Designing a small helical binder for RecU

A phenylalanine sits on a helix near the end of the RecU chain, between a lysine and a second phenylalanine. It marks the site targeted here on a viral Holliday junction resolvase, an enzyme that cuts four-way DNA junctions. All structures and binding outcomes below come from computation, and none has been measured.

Target sequence: MINYANRGKFLETVINNTNKIYKMKGVAIIDKIATPINYNKKGKSAFYEAKSTVDFVGCLNEGRMIAFDTKQTKQKSLRFANIGRHQEEYLRNISKLGGIAFFLVYFEAVNKYYRISINDYMYFKNNTGRKSIPIKFFEDNITEVRSKEGYPVHYLDGL

Starting binder, 65 residues: QDSEDEAEDILFDLASAGAGDNMSPKKLLKLLKKAAKKKGSDADFTEESVEKLAKALRYFRRKRQ

Predicted starting complex, target first:
Amino acid sequence: MINYANRGKFLETVINNTNKIYKMKGVAIIDKIATPINYNKKGKSAFYEAKSTVDFVGCLNEGRMIAFDTKQTKQKSLRFANIGRHQEEYLRNISKLGGIAFFLVYFEAVNKYYRISINDYMYFKNNTGRKSIPIKFFEDNITEVRSKEGYPVHYLDGL
Amino acid sequence: QDSEDEAEDILFDLASAGAGDNMSPKKLLKLLKKAAKKKGSDADFTEESVEKLAKALRYFRRKRQ
């Protein structure tokens, strides 16, 4: 459990550092939405509640809304069981309003990042009968997000 | 589960090799079963699952063009 929290902290740190550079260069303001903390009945221990939104929201040039969730896996697939229905619905609603909504996926086995739109994600999930999206689909159909222009992970590239 | 993912991997391989959109679901299923057996896989395909996956992959191929 403790190691699981530390694992999420690494990816979060990389994204937070990237966001600082976006802000410094005037490209975007993107902030992490805090995970709610709760206490048991007597207030003697703390635990994290399930998040009903996504990890990051912000604003790009021309007032464009952005929202995304980060996913990290050691497997060569993105499993749907690891993605909450509330996160999916939040991103779909942002997209319906004209915002930019996606998952930023990190595949540890190959050290690669991909930005998959919520619309492509939902189409694959709803129309393939599968329980996961294989890394080959990302390689064939999704542009890899790379380190460039001083950004550790330039996930806004091409937006 | 894992067998479904393996079946899709085989289908992706066939689609990448140019298995065409002009192939019937029954004929494509036969090729997938032959390819799966050749690779030592016991993946279980149905005409419905093959057609569904092939349709979705065609959608993404059109988007790339």

That phenylalanine is the target's F137. The binder meets it with F12 on helix 1 and F60 on helix 3. Each variant is built from and compared with the working design, the best so far. Residues numbered up to 65 are the binder's, and higher numbers are the target's.

Problem: What happens with D13Y in helix 1 and R64K in helix 3?

Solution: The pair is predicted to be about neutral, and the starting binder remains the working design. Y13 rests against the target's K136, which D13 only grazes. K64 stays beside D140 and N141 but lacks the arginine's hydrogen bonds to them. A gain and a loss may be cancelling.

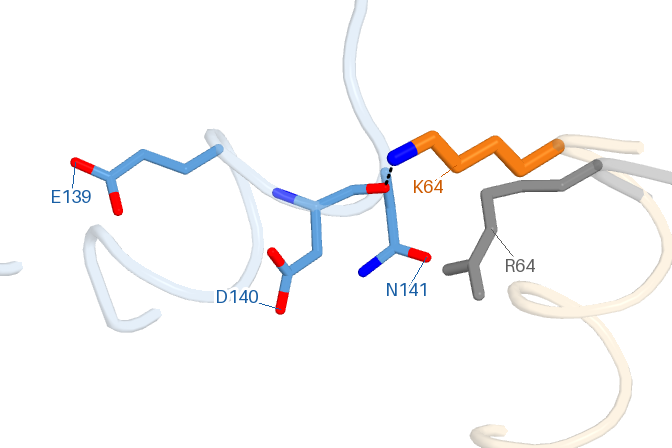
R64K near target E139, D140 and N141, with the old side chain gray, the new one orange and target residues blue. Dashes in these pictures mark polar contacts in a single prediction; a bond that most other predictions lack is treated as absent in the text.

Problem: How do F60A and R64K, both in helix 3, fare together?

Solution: They are predicted to impair binding and are dropped. The variant cannot be placed reliably on the target. In the working design, F60 lies against D120, Y123, F124 and F137, a largely aromatic patch that alanine is too small to cover. Since R64K was tolerated in the previous variant, the missing ring is the likelier cause.

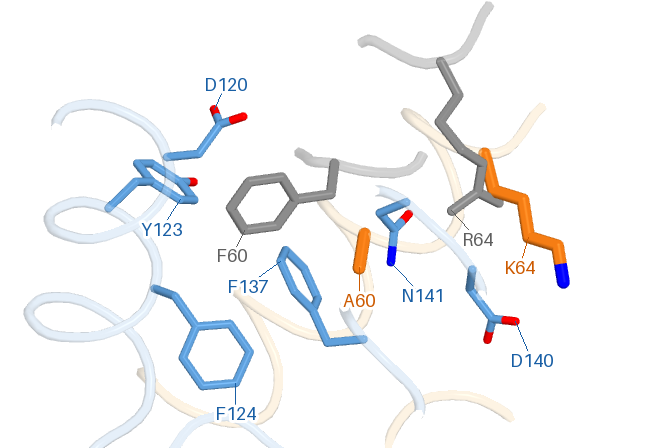
F60A and R64K with target D120, Y123, F124, F137, D140 and N141.

Problem: What do E8R and S16A do in helix 1?

Solution: Predicted affinity is lower, so neither is kept. No dependable model of the complex emerges. E8 lies against the target's R130, and an arginine here would put two positive charges together, a plausible reason for the loss. S16 has only a faint contact with K136.

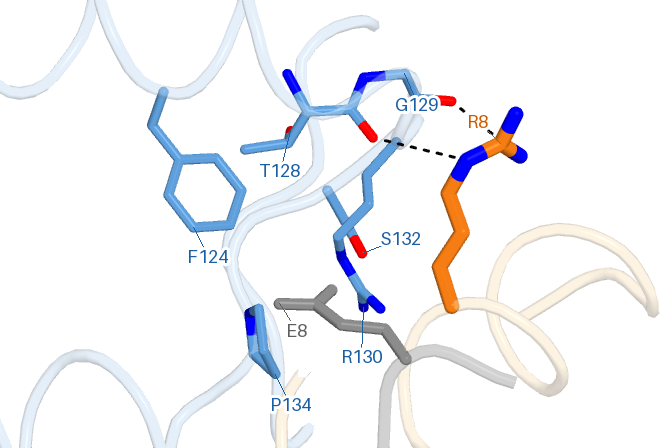
E8R with target F124, T128, G129, R130, S132 and P134.

Problem: What about D9N in helix 1 with K63R in helix 3?

Solution: The result is a large predicted gain, and this becomes the working design. R63 keeps the lysine's salt bridge to the target's D120. N9 sheds a negative charge and, like D9, only brushes R130. Elsewhere, the binder's E4 gains a salt bridge to R130 and a hydrogen bond to the K131 backbone. Helix 1 may be seated better, but the swaps' own contacts do not explain so large a change.

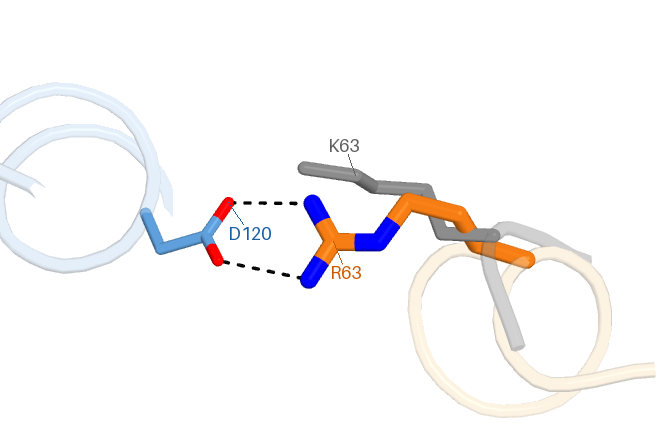
K63R beside target D120.

Problem: How does the binder respond to E8W and D13N in helix 1, plus K52I in helix 3?

Solution: These swaps are predicted to weaken binding sharply and are discarded. The variant's position on the target is uncertain. It replaces the acid near R130 with a bulky ring, removes the charge near K136, and puts a hydrophobic side chain where K52 meets the polar N127. Any of these could contribute.

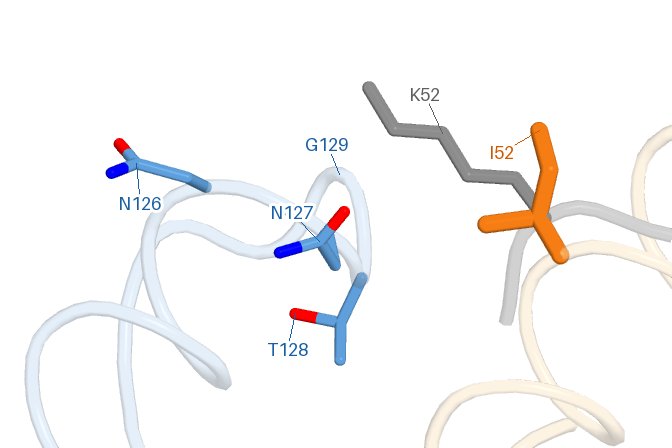
K52I with target N126, N127, T128 and G129.

Problem: What follows from F12M and D13E in helix 1, with N22G in a loop?

Solution: The set is predicted to improve binding, and all three enter the working design. M12 keeps the phenylalanine's contacts with the target's F124, P134 and F137, but not R130. A flexible methionine may fit this hydrophobic surface more easily than a rigid ring. The longer E13 reaches K136, while position 22 stays off the interface. E4 loses its contacts, but the binder's D5 now lies against K76, hydrogen-bonds to S77 and forms a salt bridge with R79.

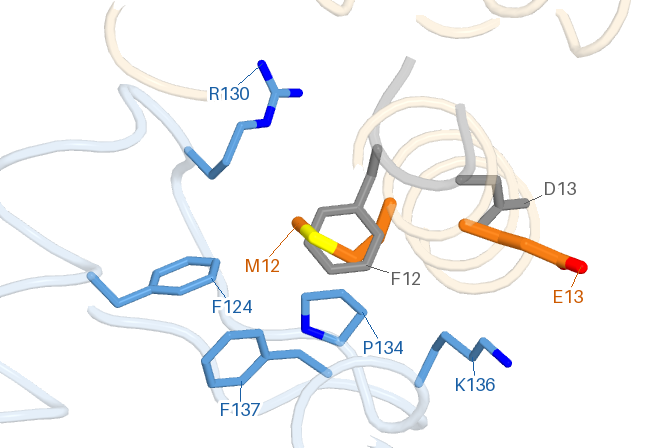
F12M and D13E with target F124, R130, P134, K136 and F137.

Problem: What is the effect of F45Y in a loop and Y59N in helix 3?

Solution: The combination is predicted to be deleterious and is set aside. F45 rests against the target's R130 and Y59 against Y123, and both replacements keep only a glancing contact. Asparagine offers much less surface than a ring, and the added hydroxyl at 45 may fit poorly. New contacts from L11, K52 and L53 apparently do not compensate.

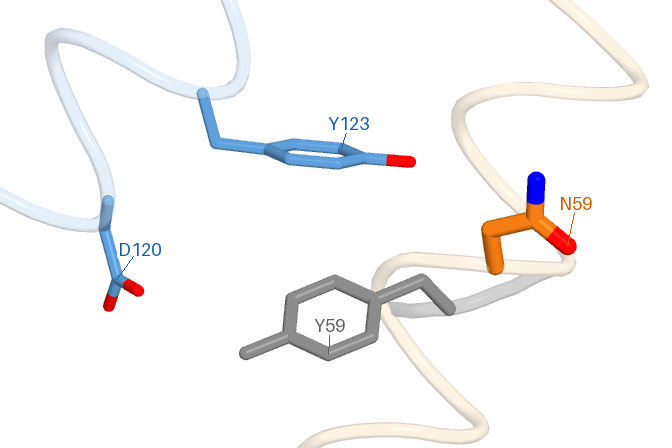
Y59N with target D120 and Y123.

Problem: What do E6D in helix 1 and A56V in helix 3 bring?

Solution: Predicted affinity is higher, and both join the working design. D6 forms a salt bridge with the target's K76, where E6 had no lasting contact. V56 keeps the alanine's contacts with Y123 and N127 and adds F124 and T128, though F60 loses touch with F124. Valine's extra methyl groups probably fill spare room against this target helix.

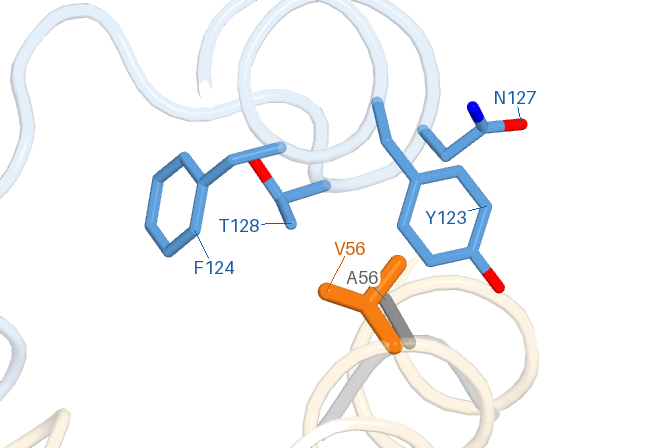
A56V with target Y123, F124, N127 and T128.

Problem: How do G18A in helix 1 and S49E in helix 3 fare?

Solution: They give a large predicted loss and are not kept. Position 18 has no stable target contact before or after, and position 49 trades a faint contact with T128 for one with R130. E8 slips off P134 and V56 off F124, but such modest changes hardly explain the result.

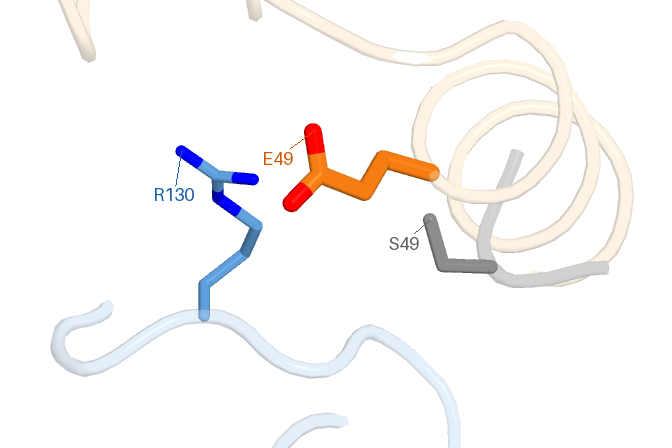
S49E near target R130.

Problem: What if G18A is paired with P25S in helix 2?

Solution: This is predicted to impair binding severely, and the working design stands. Neither position holds a target contact, although E8 again leaves P134 and M12 picks up K136. G18A is common to this variant and the previous one, which makes it the suspect. Glycine may allow a backbone shape or a tight fit near the end of helix 1 that alanine disturbs.

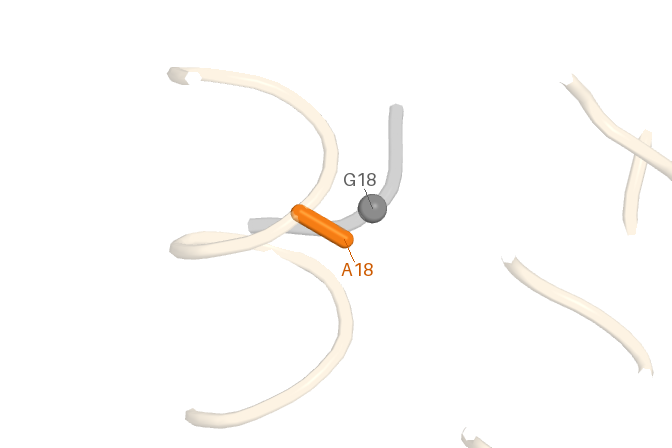
G18A, with no target residue close enough to be drawn.

Problem: What happens when helix 3 takes L53Q, V56D and L57V?

Solution: Predicted affinity is far lower, so the variant is dropped. It has no trustworthy placement on the target. In the working design, L53 touches T128, V56 sits against Y123 and F124, and L57 meets F137. The swaps make this greasy face polar, charged and smaller, respectively. Burying an aspartate at 56 is probably costly, though its effect is not isolated.

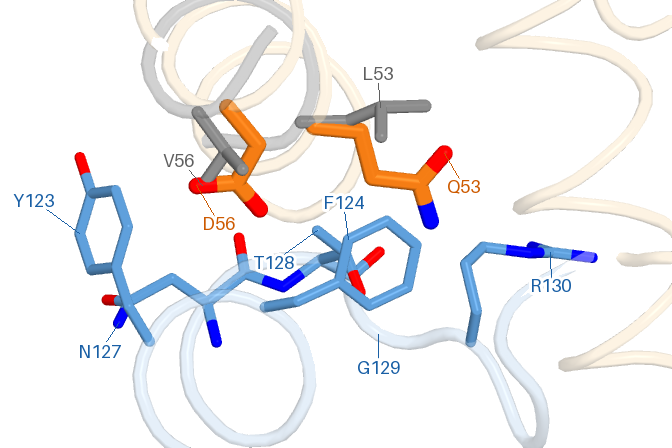
V56D and L53Q, laid onto the earlier design's pose, with target Y123, F124, N127, T128, G129 and R130.

Problem: What about E8D in helix 1, with E51D and K52E in helix 3?

Solution: Predicted binding hardly changes, and the working design stays. E8 by now forms a salt bridge with the target's R130, and D8 preserves it while giving up P134. M12 shifts from F124 and F137 toward R130 and K136. Position 51 is off the interface and 52 only skims N127, which may be why its charge can be reversed.

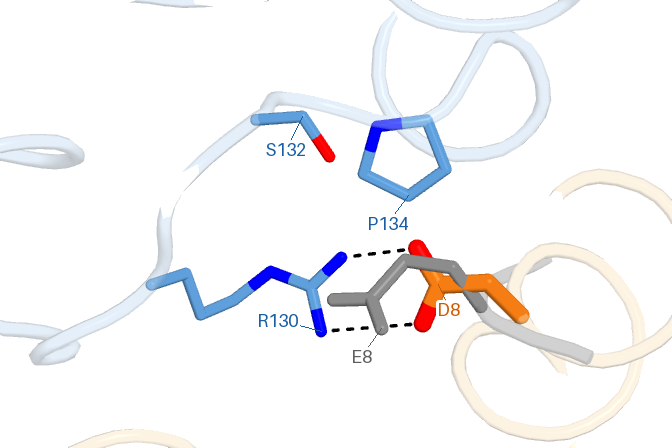
E8D with target R130, S132 and P134.

Problem: What comes of D6E in helix 1 and S41I in a loop?

Solution: The swaps are predicted to be roughly neutral and are not adopted. E6 now makes the same salt bridge to the target's K76 as D6, and position 41 stays clear of the target. R64 loses its hydrogen bond to N141. Either acid seems to serve at 6, hinting that A56V supplied much of their earlier joint gain.

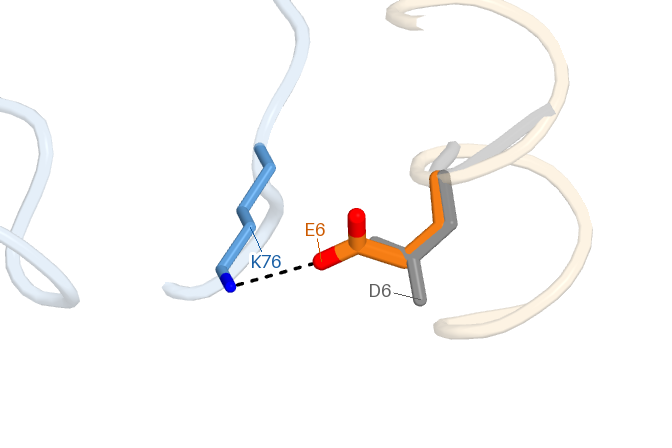
D6E beside target K76.

Problem: How does the binder take E8Y and N9F in helix 1?

Solution: The pair is predicted to be strongly deleterious and is left behind. Y8 touches the target's R130, P134, K136 and F137 but cannot form a salt bridge. In the working design, N9 hydrogen-bonds to the backbone of K76, I135 and K136, which a phenylalanine side chain cannot do. The binder shifts, and D5 loses K76 and R79. Extra ring surface seems a poor trade for these polar links.

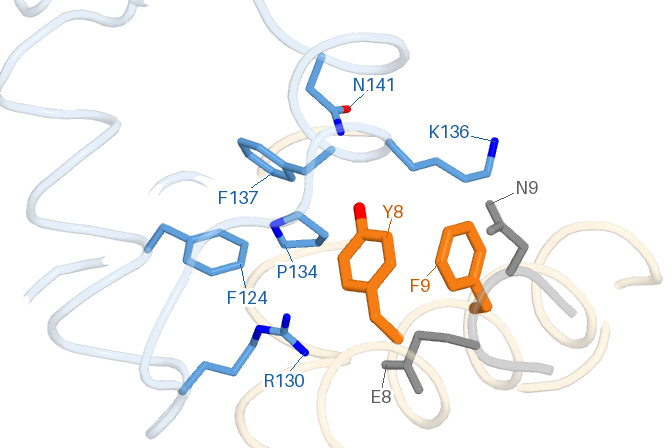
E8Y and N9F, with the old binder laid onto the new pose, near target F124, R130, P134, K136, F137 and N141.

Problem: What do D2E and S3E do at the start of helix 1?

Solution: Predicted affinity is about the same, so they are not carried forward. E2 gains a salt bridge to the target's K76, while position 3 remains out of contact. With D5 and D6 already engaging that lysine, another acid may have little to add.

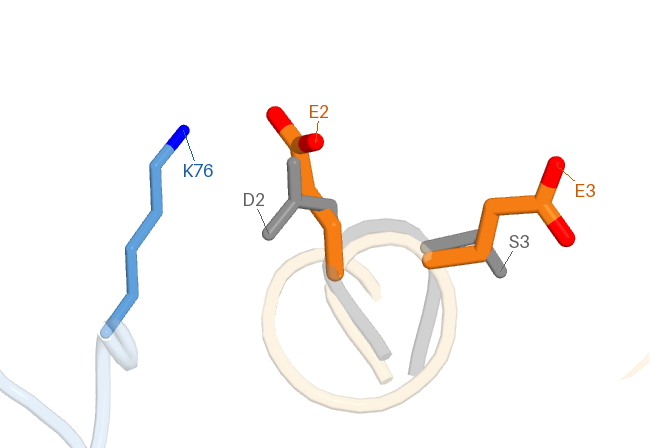
D2E and S3E near target K76.

Problem: What is the effect of E4D and M12F in helix 1?

Solution: They are predicted to weaken binding greatly, and the working design is unchanged. Position 4 has no firm contact either way. F12 keeps the methionine's partners and adds K136, but E8 and N9 lose P134, and D5 loses its hydrogen bond to S77. The ring may prop helix 1 away from the target, consistent with the earlier gain that included F12M.

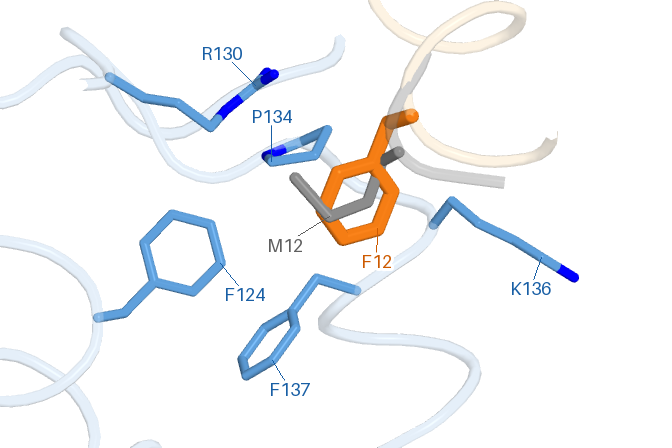
M12F with target F124, R130, P134, K136 and F137.

Problem: What happens with E51D and R63K in helix 3?

Solution: They are predicted to leave binding essentially unchanged and are not kept. Position 51 stays off the interface, and K63 bridges to the target's D120 just as R63 does. Either positive residue appears adequate, suggesting that D9N drove the large gain it shared with K63R.

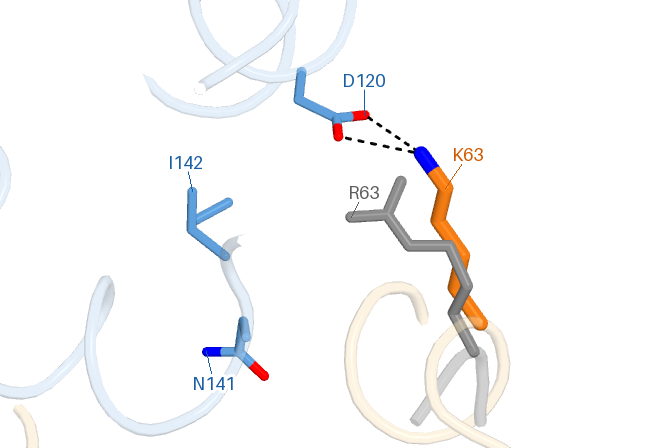
R63K with target D120, N141 and I142.

Problem: How do D6Y, E8W and M12I in helix 1 fare?

Solution: The outcome is a steep predicted loss, and the variant is dropped. The salt bridges from position 6 to the target's K76 and from 8 to R130 both disappear. The binder shifts, with W8 taking the methionine's place against F124, P134 and F137, and I12 moving over to K136, F137 and D140. D5 leaves K76 and S77 for R130. The tryptophan may be pulling helix 1 out of register.

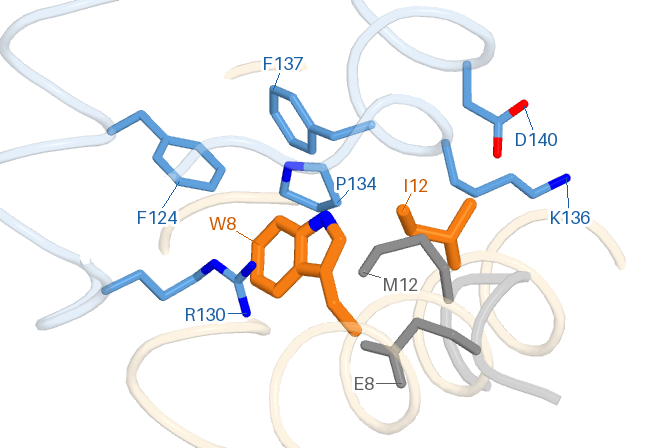
E8W and M12I, with the old binder laid onto the new pose, near target F124, R130, P134, K136, F137 and D140.

The best design overall carries E6D, D9N, F12M, D13E, N22G, A56V and K63R. Its predicted binding is far stronger than the starting binder's, and its interface is modelled with confidence.

Final sequence: QDSEDDAENILMELASAGAGDGMSPKKLLKLLKKAAKKKGSDADFTEESVEKLAKVLRYFRRRRQ

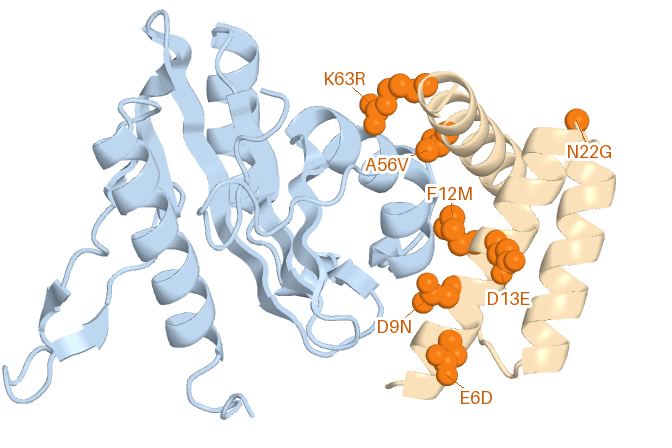
The final complex, with the target pale blue, the binder pale orange and side chains that differ from the start as orange spheres.

For this target, the predictions favor a hydrophobic center with charged and polar edges. Binder M12, V56, L57 and F60 cover the surface formed by the target's Y123, F124, P134 and F137, supported by L53 against T128, Y59 against Y123 and F45 against R130. Flexible methionine looks preferable to phenylalanine at 12, while 56 suits a compact nonpolar residue and 59 and 60 suit rings.

On helix 1, the predictions favor acids at 5, 6 and 8, facing the target's R79, K76 and R130, with E13 against K136 and asparagine at 9 to hydrogen-bond to the target's backbone. Helix 3 calls for either lysine or arginine at 63, opposite D120. The changes to avoid are those that accompany predicted losses: rings at 8 or 9, a positive charge at 8, polar residues on the hydrophobic face of helix 3, a small residue at 60, and alanine in place of G18.